The binder covered one face of a helix near the N-terminus of a fungal cytidine deaminase, an enzyme that converts cytidine to uridine. The binder itself was a 93-residue miniprotein of helices and strands.

Target sequence: MSIPKYTDHNEVTEEEFVKLKGSVIKAKSLAYCPYSKFRVGCTIITESGEFINGANVENASYGAGICAERTAIVKAVSEGQTQFKAIAISGDTKNPITPCGICRQFIREFAPDIPVFMFNEDGEFIKVYLHDLLPLSFGPEDLGVRVSK

Starting binder sequence: DYEEKVITIEFESDDEEEQYEEIVENLREEGVDGFSDELIEFIADDYASGKTSSLSESRELASRYSKKIDGYFFDSFKKNGKSVRVLLVWVRR

Predicted structure:
């Protein structure tokens, strides 16, 4: 394993972390996954301190489905929030769940250095930073654009 | 859809925490239909904080809440050597 992994949550308060952990489990319970039965939830804490939940939404045509991370981000952006401080992901897996490549790029668009808290089914977690999940990634600055509200 | 309630209990001493745990144990012994052990702690907080004047009153009030509860989560942490408990409750409107 070459990617640094952490067990602290210094970017958020203890109370914020408890809420993040509980909220991501709640988000997972709302997943629409009748085909795979594989639930994934995502919770974003914005820089303003708002908690925004998303869950995966499957489709009979699998290419039309959307992951929990993109659901949460689209919801946040649609509500005018583009500045994120932390993101949590929870799935029904023995090991802490990791975001897929599309979701890593989607998160990178807004928050290239965000801490990503990945939970397993038992509520155990690891923290990784997005820049370690998607090194040398392409972003808005490469096209001369700044992310704004 | 639902409302989120956040309840934080900070114990000033081990004696305070012990008294709270005794209230929770008494509620478990009396039974609260449809409640999990974690929700019994929610009721104990109402009683310990003085929102109700008896365990009977707390149990009756909680019975009304239990039909509206859409989920819950709790965890605890240490702050300056003191226990802090946080309970998240999702209540249907």
């Amino acid at each position: 394993m070459s990617i640094p992994k952490y067990t602290d949550h210094n970017e958020v308060t203890e109370e914020e972390f408890v809420k993040l952990k509980g909220s991501v489990i709640k988000a997972k319970s709302l997943a629409y996954c009748p085909y795979s039965k594989f639930r994934v939830g995502c919770t974003i804490i914005t820089e303003s301190g708002e908690f925004i939940n998303g869950a995966n939404v499957e489709n009979a045509s699998y290419g039309a489905g959307i992951c929990a991370e993109r659901t949460a981000i689209v919801k946040a952006v649609s509500e005018g929030q583009t500045q994120f401080k932390a993101i949590a992901i929870s799935g029904d897996t023995k090991n802490p769940i990791t975001p897929c490549g599309i979701c890593r790029q989607f998160i990178r668009e807004f928050a290239p250095d965000i801490p990503v808290f990945m939970f397993n089914e038992d509520g155990e977690f690891i923290k990784v930073y997005l820049h370690d999940l998607l090194p040398l990634s392409f972003g808005p600055e490469d096209l001369g654009v700044r992310v704004s509200k | 859809d639902y409302e989120e309630k956040v309840i934080t209990i900070e114990f000033e001493s081990d004696d305070e925490e012990e008294q709270y745990e005794e209230i929770v144990e008494n509620l478990r012994e009396e039974g609260v239909d449809g409640f999990s052990d974690e929700l019994i702690e929610f009721i104990a907080d109402d009683y310990a904080s003085g929102k109700t004047s008896s365990l009977s009153e707390s149990r009756e009030l909680a019975s009304r809440y239990s039909k509206k509860i859409d989920g819950y989560f709790f965890d605890s942490f240490k702050k300056n050597g003191k226990s802090v408990r946080v309970l998240l409750v999702w209540v249907r409107r």

The target's surface began with acidic Glu14 and Glu15, ran past Val18, Lys19 and Lys21, dipped at Gly22 and Ser23, and ended with Ile25, Lys26, Ser29 and Leu30. All structures here, and all gains and losses in binding, were computed rather than measured.

Every mutation was made in the binder, and each mutant was built from and compared with the baseline, the best design up to that point. The starting binder, the first baseline, had no reliably predicted position on the target.

## Mutant 1: positions 4, 70 and 77

The binder bearing Glu4 to Tyr, Asp70 to Leu and Phe77 to Ser was predicted to stick to the target worse than the baseline. Two acids on the first and second strands gave way to largely hydrophobic side chains, while a ring shrank to a small polar group. Neither design settled into a dependable pose, so contacts could not explain the loss.

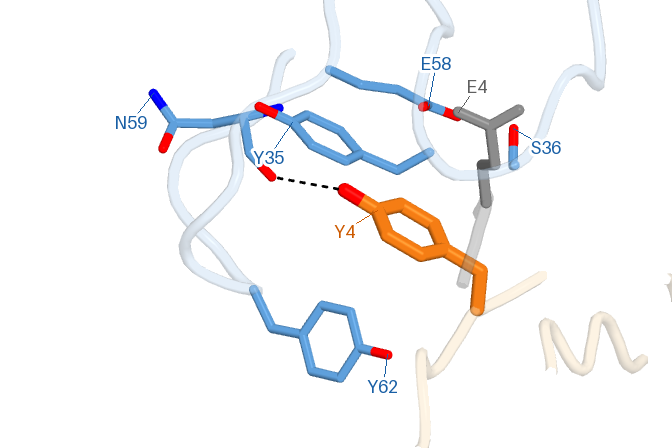
Glu4 to Tyr is shown near target Tyr35, Glu58 and Tyr62, the old binder overlaid on the new pose, with the old side chain gray, the new one orange and target residues blue. The close-ups each come from a single predicted structure, whose polar contacts are dashed; the discussion ignores those that don't recur across predictions.

## Mutant 2: positions 73, 77 and 88

Under Phe73 to Trp, Phe77 to Met and Leu88 to Trp, the modelled interface became weaker. The mutations put bulky indole rings on the second and third strands and swapped a phenyl ring for a flexible chain. Placement remained uncertain, and no single mutation could be blamed.

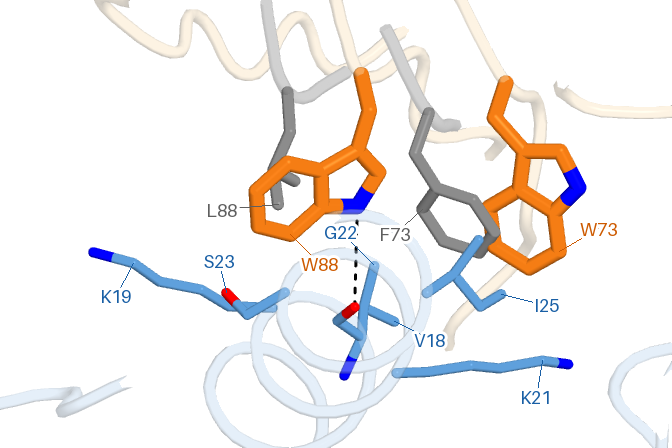
Leu88 to Trp and Phe73 to Trp are shown with target Val18, Lys19, Lys21, Gly22 and Ile25.

## Mutant 3: position 90

For the Trp90 to Tyr mutant, binding was expected to be weaker than the baseline's. This third-strand position stayed aromatic but offered less flat surface for packing. Without a trustworthy pose, that remained only a possible reason.

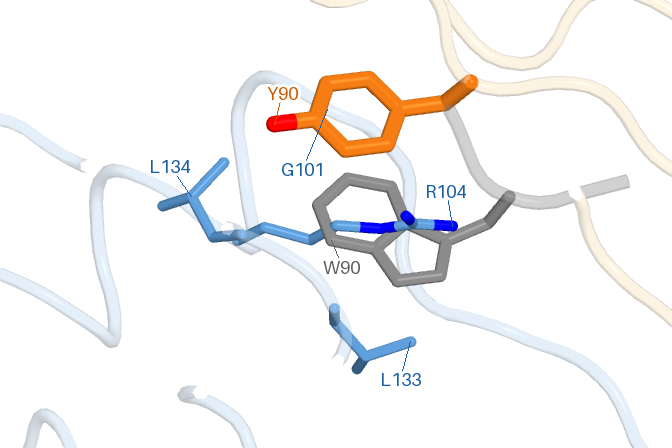
Trp90 to Tyr is shown near target Gly101, Arg104, Leu133 and Leu134, the old binder overlaid on the new pose.

## Mutant 4: position 77

With Phe77 to Leu alone, the binder was predicted to hold the target less well than the baseline. Leucine kept the second-strand position hydrophobic, which hinted that the ring's size or shape mattered, though there were no reliable contacts to check.

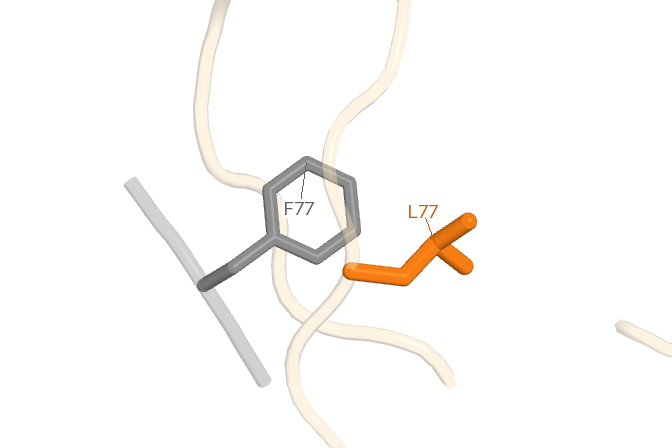
Phe77 to Leu is shown with the old binder overlaid on the new pose and no target residue in range.

## Mutant 5: positions 2, 73 and 88

Under Tyr2 to Phe, Phe73 to Leu and Leu88 to Lys, the computed interface weakened. The three strands respectively lost a hydroxyl, lost a ring and gained a positive charge. The binder's position was still unresolved, leaving the cause open.

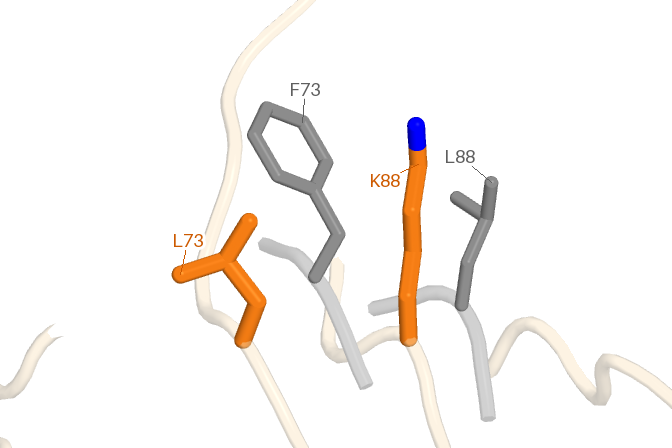
Phe73 to Leu and Leu88 to Lys are shown with the old binder overlaid on the new pose and no target residue in range.

## Mutant 6: positions 70, 77 and 88

For the mutant combining Asp70 to Asn, Phe77 to Met and Leu88 to Lys, the expected binding fell below the baseline's. The second and third strands became more positive and less hydrophobic, but no firm pose linked either shift to the result. The starting binder remained the baseline.

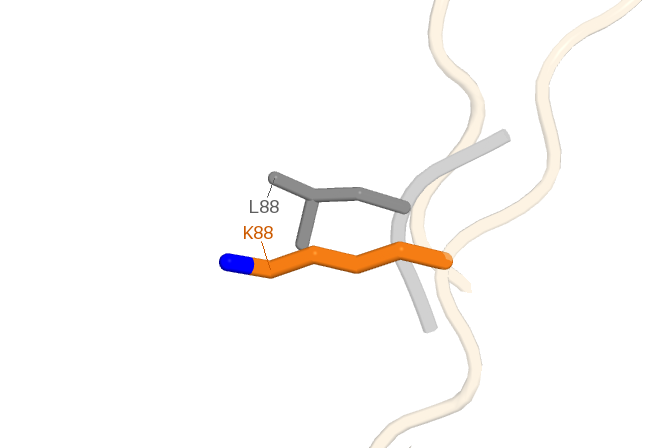
Leu88 to Lys is shown with the old binder overlaid on the new pose and no target residue in range.

## Mutant 7: position 11

The binder bearing Phe11 to Leu was predicted to stick better than the baseline, and it became the new baseline. The binder now took a definite position on the target, yet Leu11, in a loop, made no persistent contact there. The benefit was presumably indirect, perhaps because a smaller side chain let the binder's own fold settle.

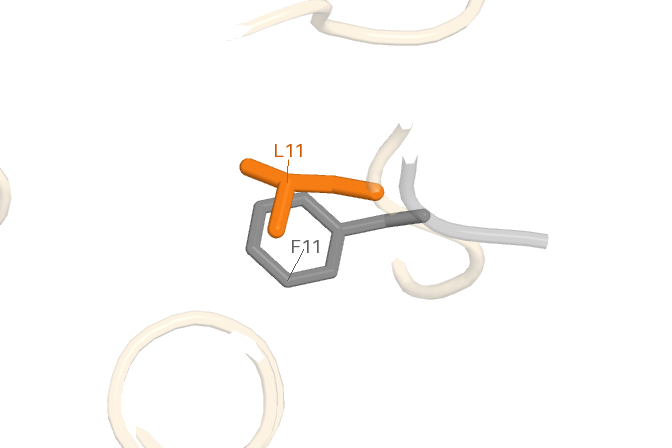
Phe11 to Leu is shown, with no target residue close enough to draw.

## Mutant 8: positions 35, 57 and 92

Under Phe35 to Leu, Glu57 to Lys and Arg92 to Lys, the modelled interface became stronger, and all three were carried forward. They lay in a loop, the third helix and the third strand, and none touched the target steadily before or after. Binder Leu55 even stopped packing against target Lys26, so the contacts did not account for the gain.

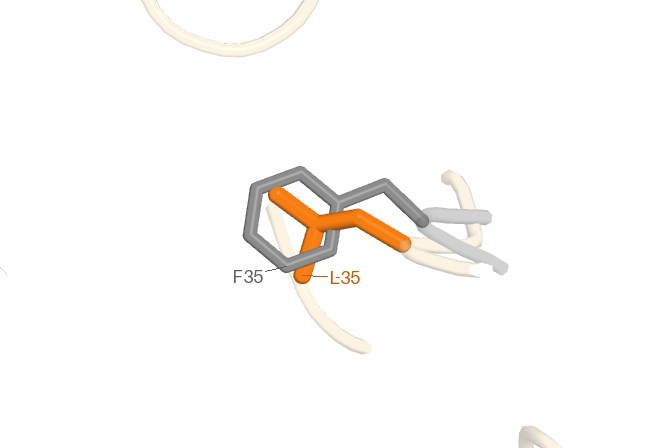
Phe35 to Leu is shown, with no target residue nearby.

## Mutant 9: position 71

For the Gly71 to Ser mutant, binding was expected to be stronger than the baseline's, and the serine was kept. Glycine, on the second strand, had made no lasting contact. Serine formed a hydrogen bond to target Lys26, and binder Leu55 packed against that lysine again. A small hydroxyl can accept a hydrogen bond from lysine without crowding its neighbors. Serine also suits a strand better than glycine does, so both effects may have helped.

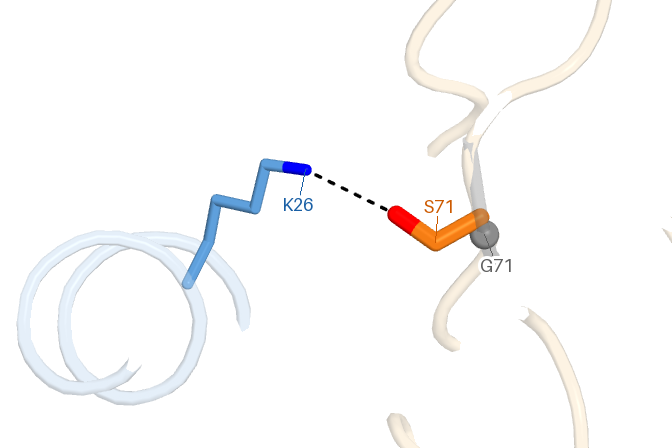
Gly71 to Ser is shown beside target Lys26.

## Mutant 10: positions 2, 6 and 88

The binder bearing Tyr2 to Gly, Val6 to Asn and Leu88 to Ser was predicted to stick far worse than the baseline. Tyr2 had rested on target Lys26, Val6 on target Lys19, and Leu88 on target Lys19 and Gly22. After the mutations, the binder could no longer be placed with confidence.

Lysine is charged only at its tip, and its hydrocarbon stem makes a good packing surface. Small or polar replacements probably left those stems uncovered, although the three losses could not be weighed separately.

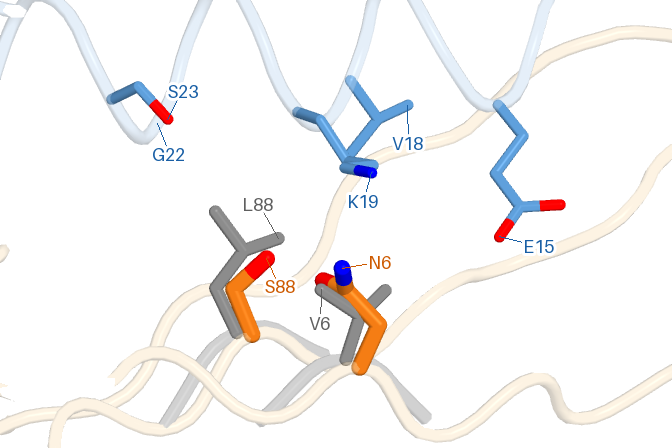
Leu88 to Ser and Val6 to Asn are overlaid on the earlier pose, with target Glu15, Val18, Lys19, Gly22 and Ser23.

## Mutant 11: position 73

Under Phe73 to Ile, the computed interface became much weaker. The ring had lain against target Lys21 and Gly22, and with isoleucine the pose was no longer dependable. Because glycine has no side chain, it leaves a shallow patch on a helix where a flat ring can lie. The shorter, branched isoleucine likely could not cover that patch.

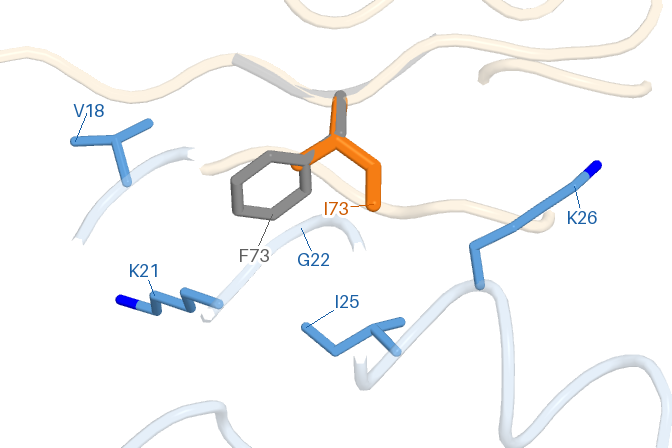
Phe73 to Ile is overlaid on the earlier pose, with target Val18, Lys21, Gly22, Ile25 and Lys26.

## Mutant 12: position 77

For the Phe77 to Met mutant, binding was expected to be far weaker than the baseline's. Phenylalanine had packed against target Glu14 and Glu15, and with methionine the binder lost its defined position. A broad, rigid ring probably covered the glutamates' carbon stems better than a flexible chain could. This agreed with the earlier leucine mutant, in which hydrophobicity alone had also fallen short.

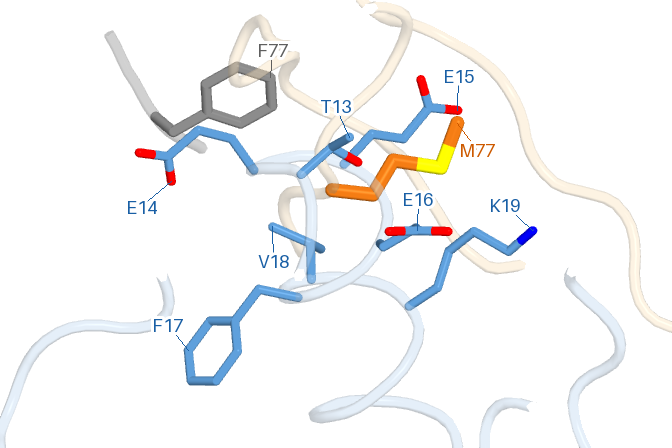
Phe77 to Met is overlaid on the earlier pose, with target Glu14, Glu15, Val18 and Lys19.

## Mutant 13: position 73

With Phe73 to Tyr, the binder was predicted to stick less well than the baseline. The ring still lay on target Gly22 but traded target Lys21 for Ile25. The loss was milder than with isoleucine, consistent with a preference for a flat ring. The added hydroxyl found no hydrogen-bond partner on the target and may have been awkward to accommodate.

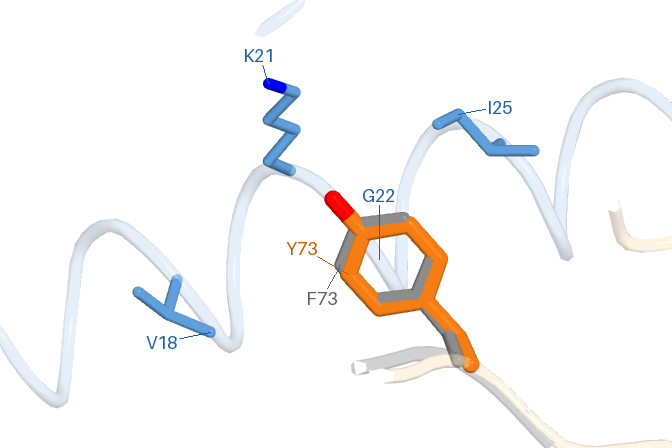
Phe73 to Tyr is shown with target Val18, Lys21, Gly22 and Ile25.

## Mutant 14: positions 42, 56 and 85

Under Phe42 to Lys, Ser56 to Lys and Arg85 to Phe, the modelled interface strengthened, and this mutant became the baseline. The positions, on the second helix, third helix and third strand, had no stable contact with the target in either design, and binder Leu55 again slipped off target Lys26. Lysine favors helices and phenylalanine favors strands, so a steadier fold was conceivable, but the contacts offered no explanation.

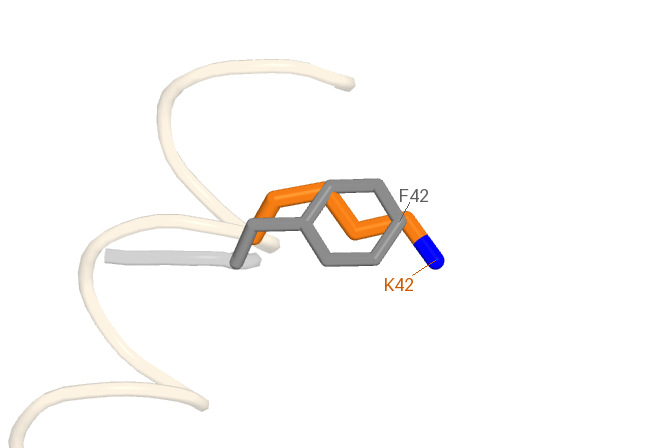
Phe42 to Lys is shown, with no target residue within reach.

## Mutant 15: positions 21, 45 and 59

For the mutant with Glu21 to Asn, Asp45 to Glu and Arg59 to Glu, the expected binding exceeded the baseline's, and all three were retained. Binder positions 21 and 45, on the first and second helices, made no steady target contact before or after. Arg59, on the third helix, had hydrogen-bonded to target Ser29 while holding its positive charge close to target Lys26. Glu59 did neither. Relief of that repulsion plausibly outweighed the lost hydrogen bond, though this mutation was never tested alone.

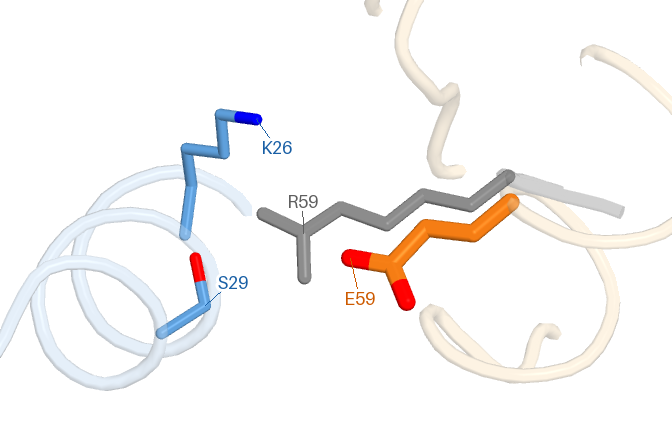
Arg59 to Glu is shown with target Lys26 and Ser29.

## Mutant 16: positions 6, 71 and 73

The binder bearing Val6 to Tyr, Ser71 to Arg and Phe73 to Tyr was predicted to stick far worse than the baseline. Tyr6 kept valine's packing on target Lys19 and also packed against and hydrogen-bonded to target Glu15, while binder Thr8 lost those same interactions with Glu15. Tyr73 added target Ile25 to the existing Lys21 and Gly22 contacts, and binder Phe77 reached target Val18.

Arg71 packed on target Lys26 and hydrogen-bonded to target Ser29, but it gave up serine's hydrogen bond to Lys26 and put a like charge beside it. That repulsion, the displaced Thr8 and a tyrosine already unfavorable on its own could each have contributed. Extra contacts had not meant a better predicted fit.

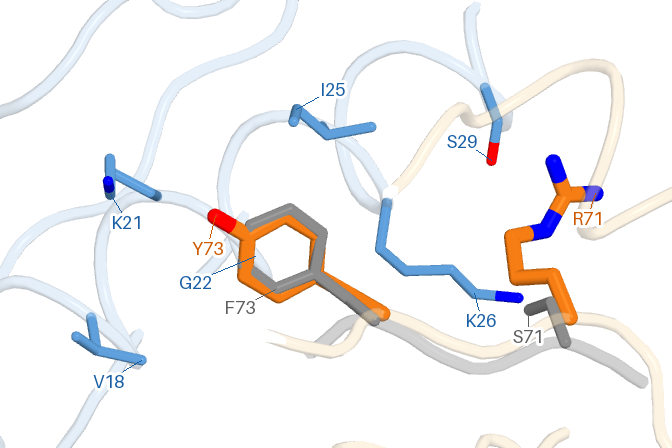
Phe73 to Tyr and Ser71 to Arg are shown with target Lys21, Gly22, Ile25, Lys26 and Ser29.

## Mutant 17: position 70

Under Asp70 to Tyr, the computed interface became much weaker. The second-strand aspartate had formed a salt bridge with target Lys26, which tyrosine only grazed. Binder Ser71 also lost its hydrogen bond to that lysine, and binder Thr8 its packing on target Glu15. New packing of binder Leu55 on target Ser29 did not compensate. The acid probably both countered the lysine's charge and held it in place for the serine.

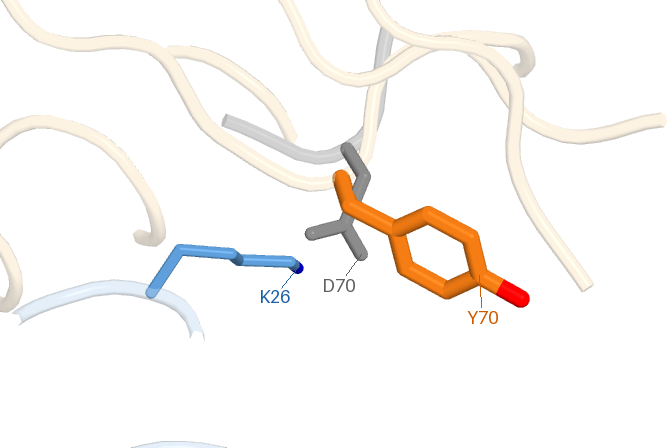
Asp70 to Tyr is shown beside target Lys26.

## The final design and the target's preferences

Mutant 15 was the best design overall, with a confidently modelled interface and far better predicted binding than the starting binder. It carried Phe11 to Leu, Glu21 to Asn, Phe35 to Leu, Phe42 to Lys, Asp45 to Glu, Ser56 to Lys, Glu57 to Lys, Arg59 to Glu, Gly71 to Ser, Arg85 to Phe and Arg92 to Lys.

Final binder sequence: DYEEKVITIELESDDEEEQYNEIVENLREEGVDGLSDELIEKIAEDYASGKTSSLKKSEELASRYSKKIDSYFFDSFKKNGKSVFVLLVWVKR

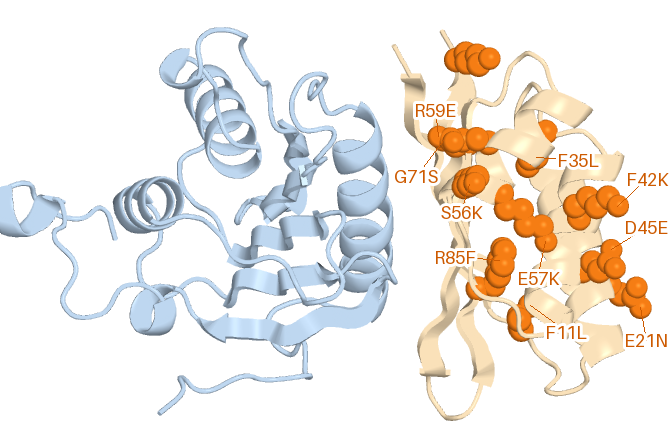
The final complex is shown with the target pale blue, the binder pale orange and side chains that differ from the start as orange spheres.

The predictions favored a binder that laid its strands along the target helix, with hydrophobic side chains over Gly22 and the stems of the charged residues. The clearest preferences were for binder Phe73 on target Lys21 and Gly22, and binder Phe77 on target Glu14 and Glu15. Binder Tyr2, Val6 and Leu88 appeared important as a group. Binder Trp90 covered target Gly22 and Lys26, and binder Leu55 met target Ile25 and Lys26, though its packing came and went between models.

At the charged tips, the predictions favored compact, complementary partners: an acid at binder position 70 and a small hydroxyl at 71, both directed at target Lys26. Binder Thr8 hydrogen-bonded to target Glu15, binder Asp75 formed a salt bridge with target Lys21, and both Asp75 and binder Val86 packed on target Val18, but these three positions were never varied.

The predictions argued against replacing either phenylalanine, even with a similar residue, against stripping the hydrophobic cover from the strands, and against losing the acid at 70. Less certainly, they also argued against placing arginine near target Lys26, even where it offered an extra hydrogen bond.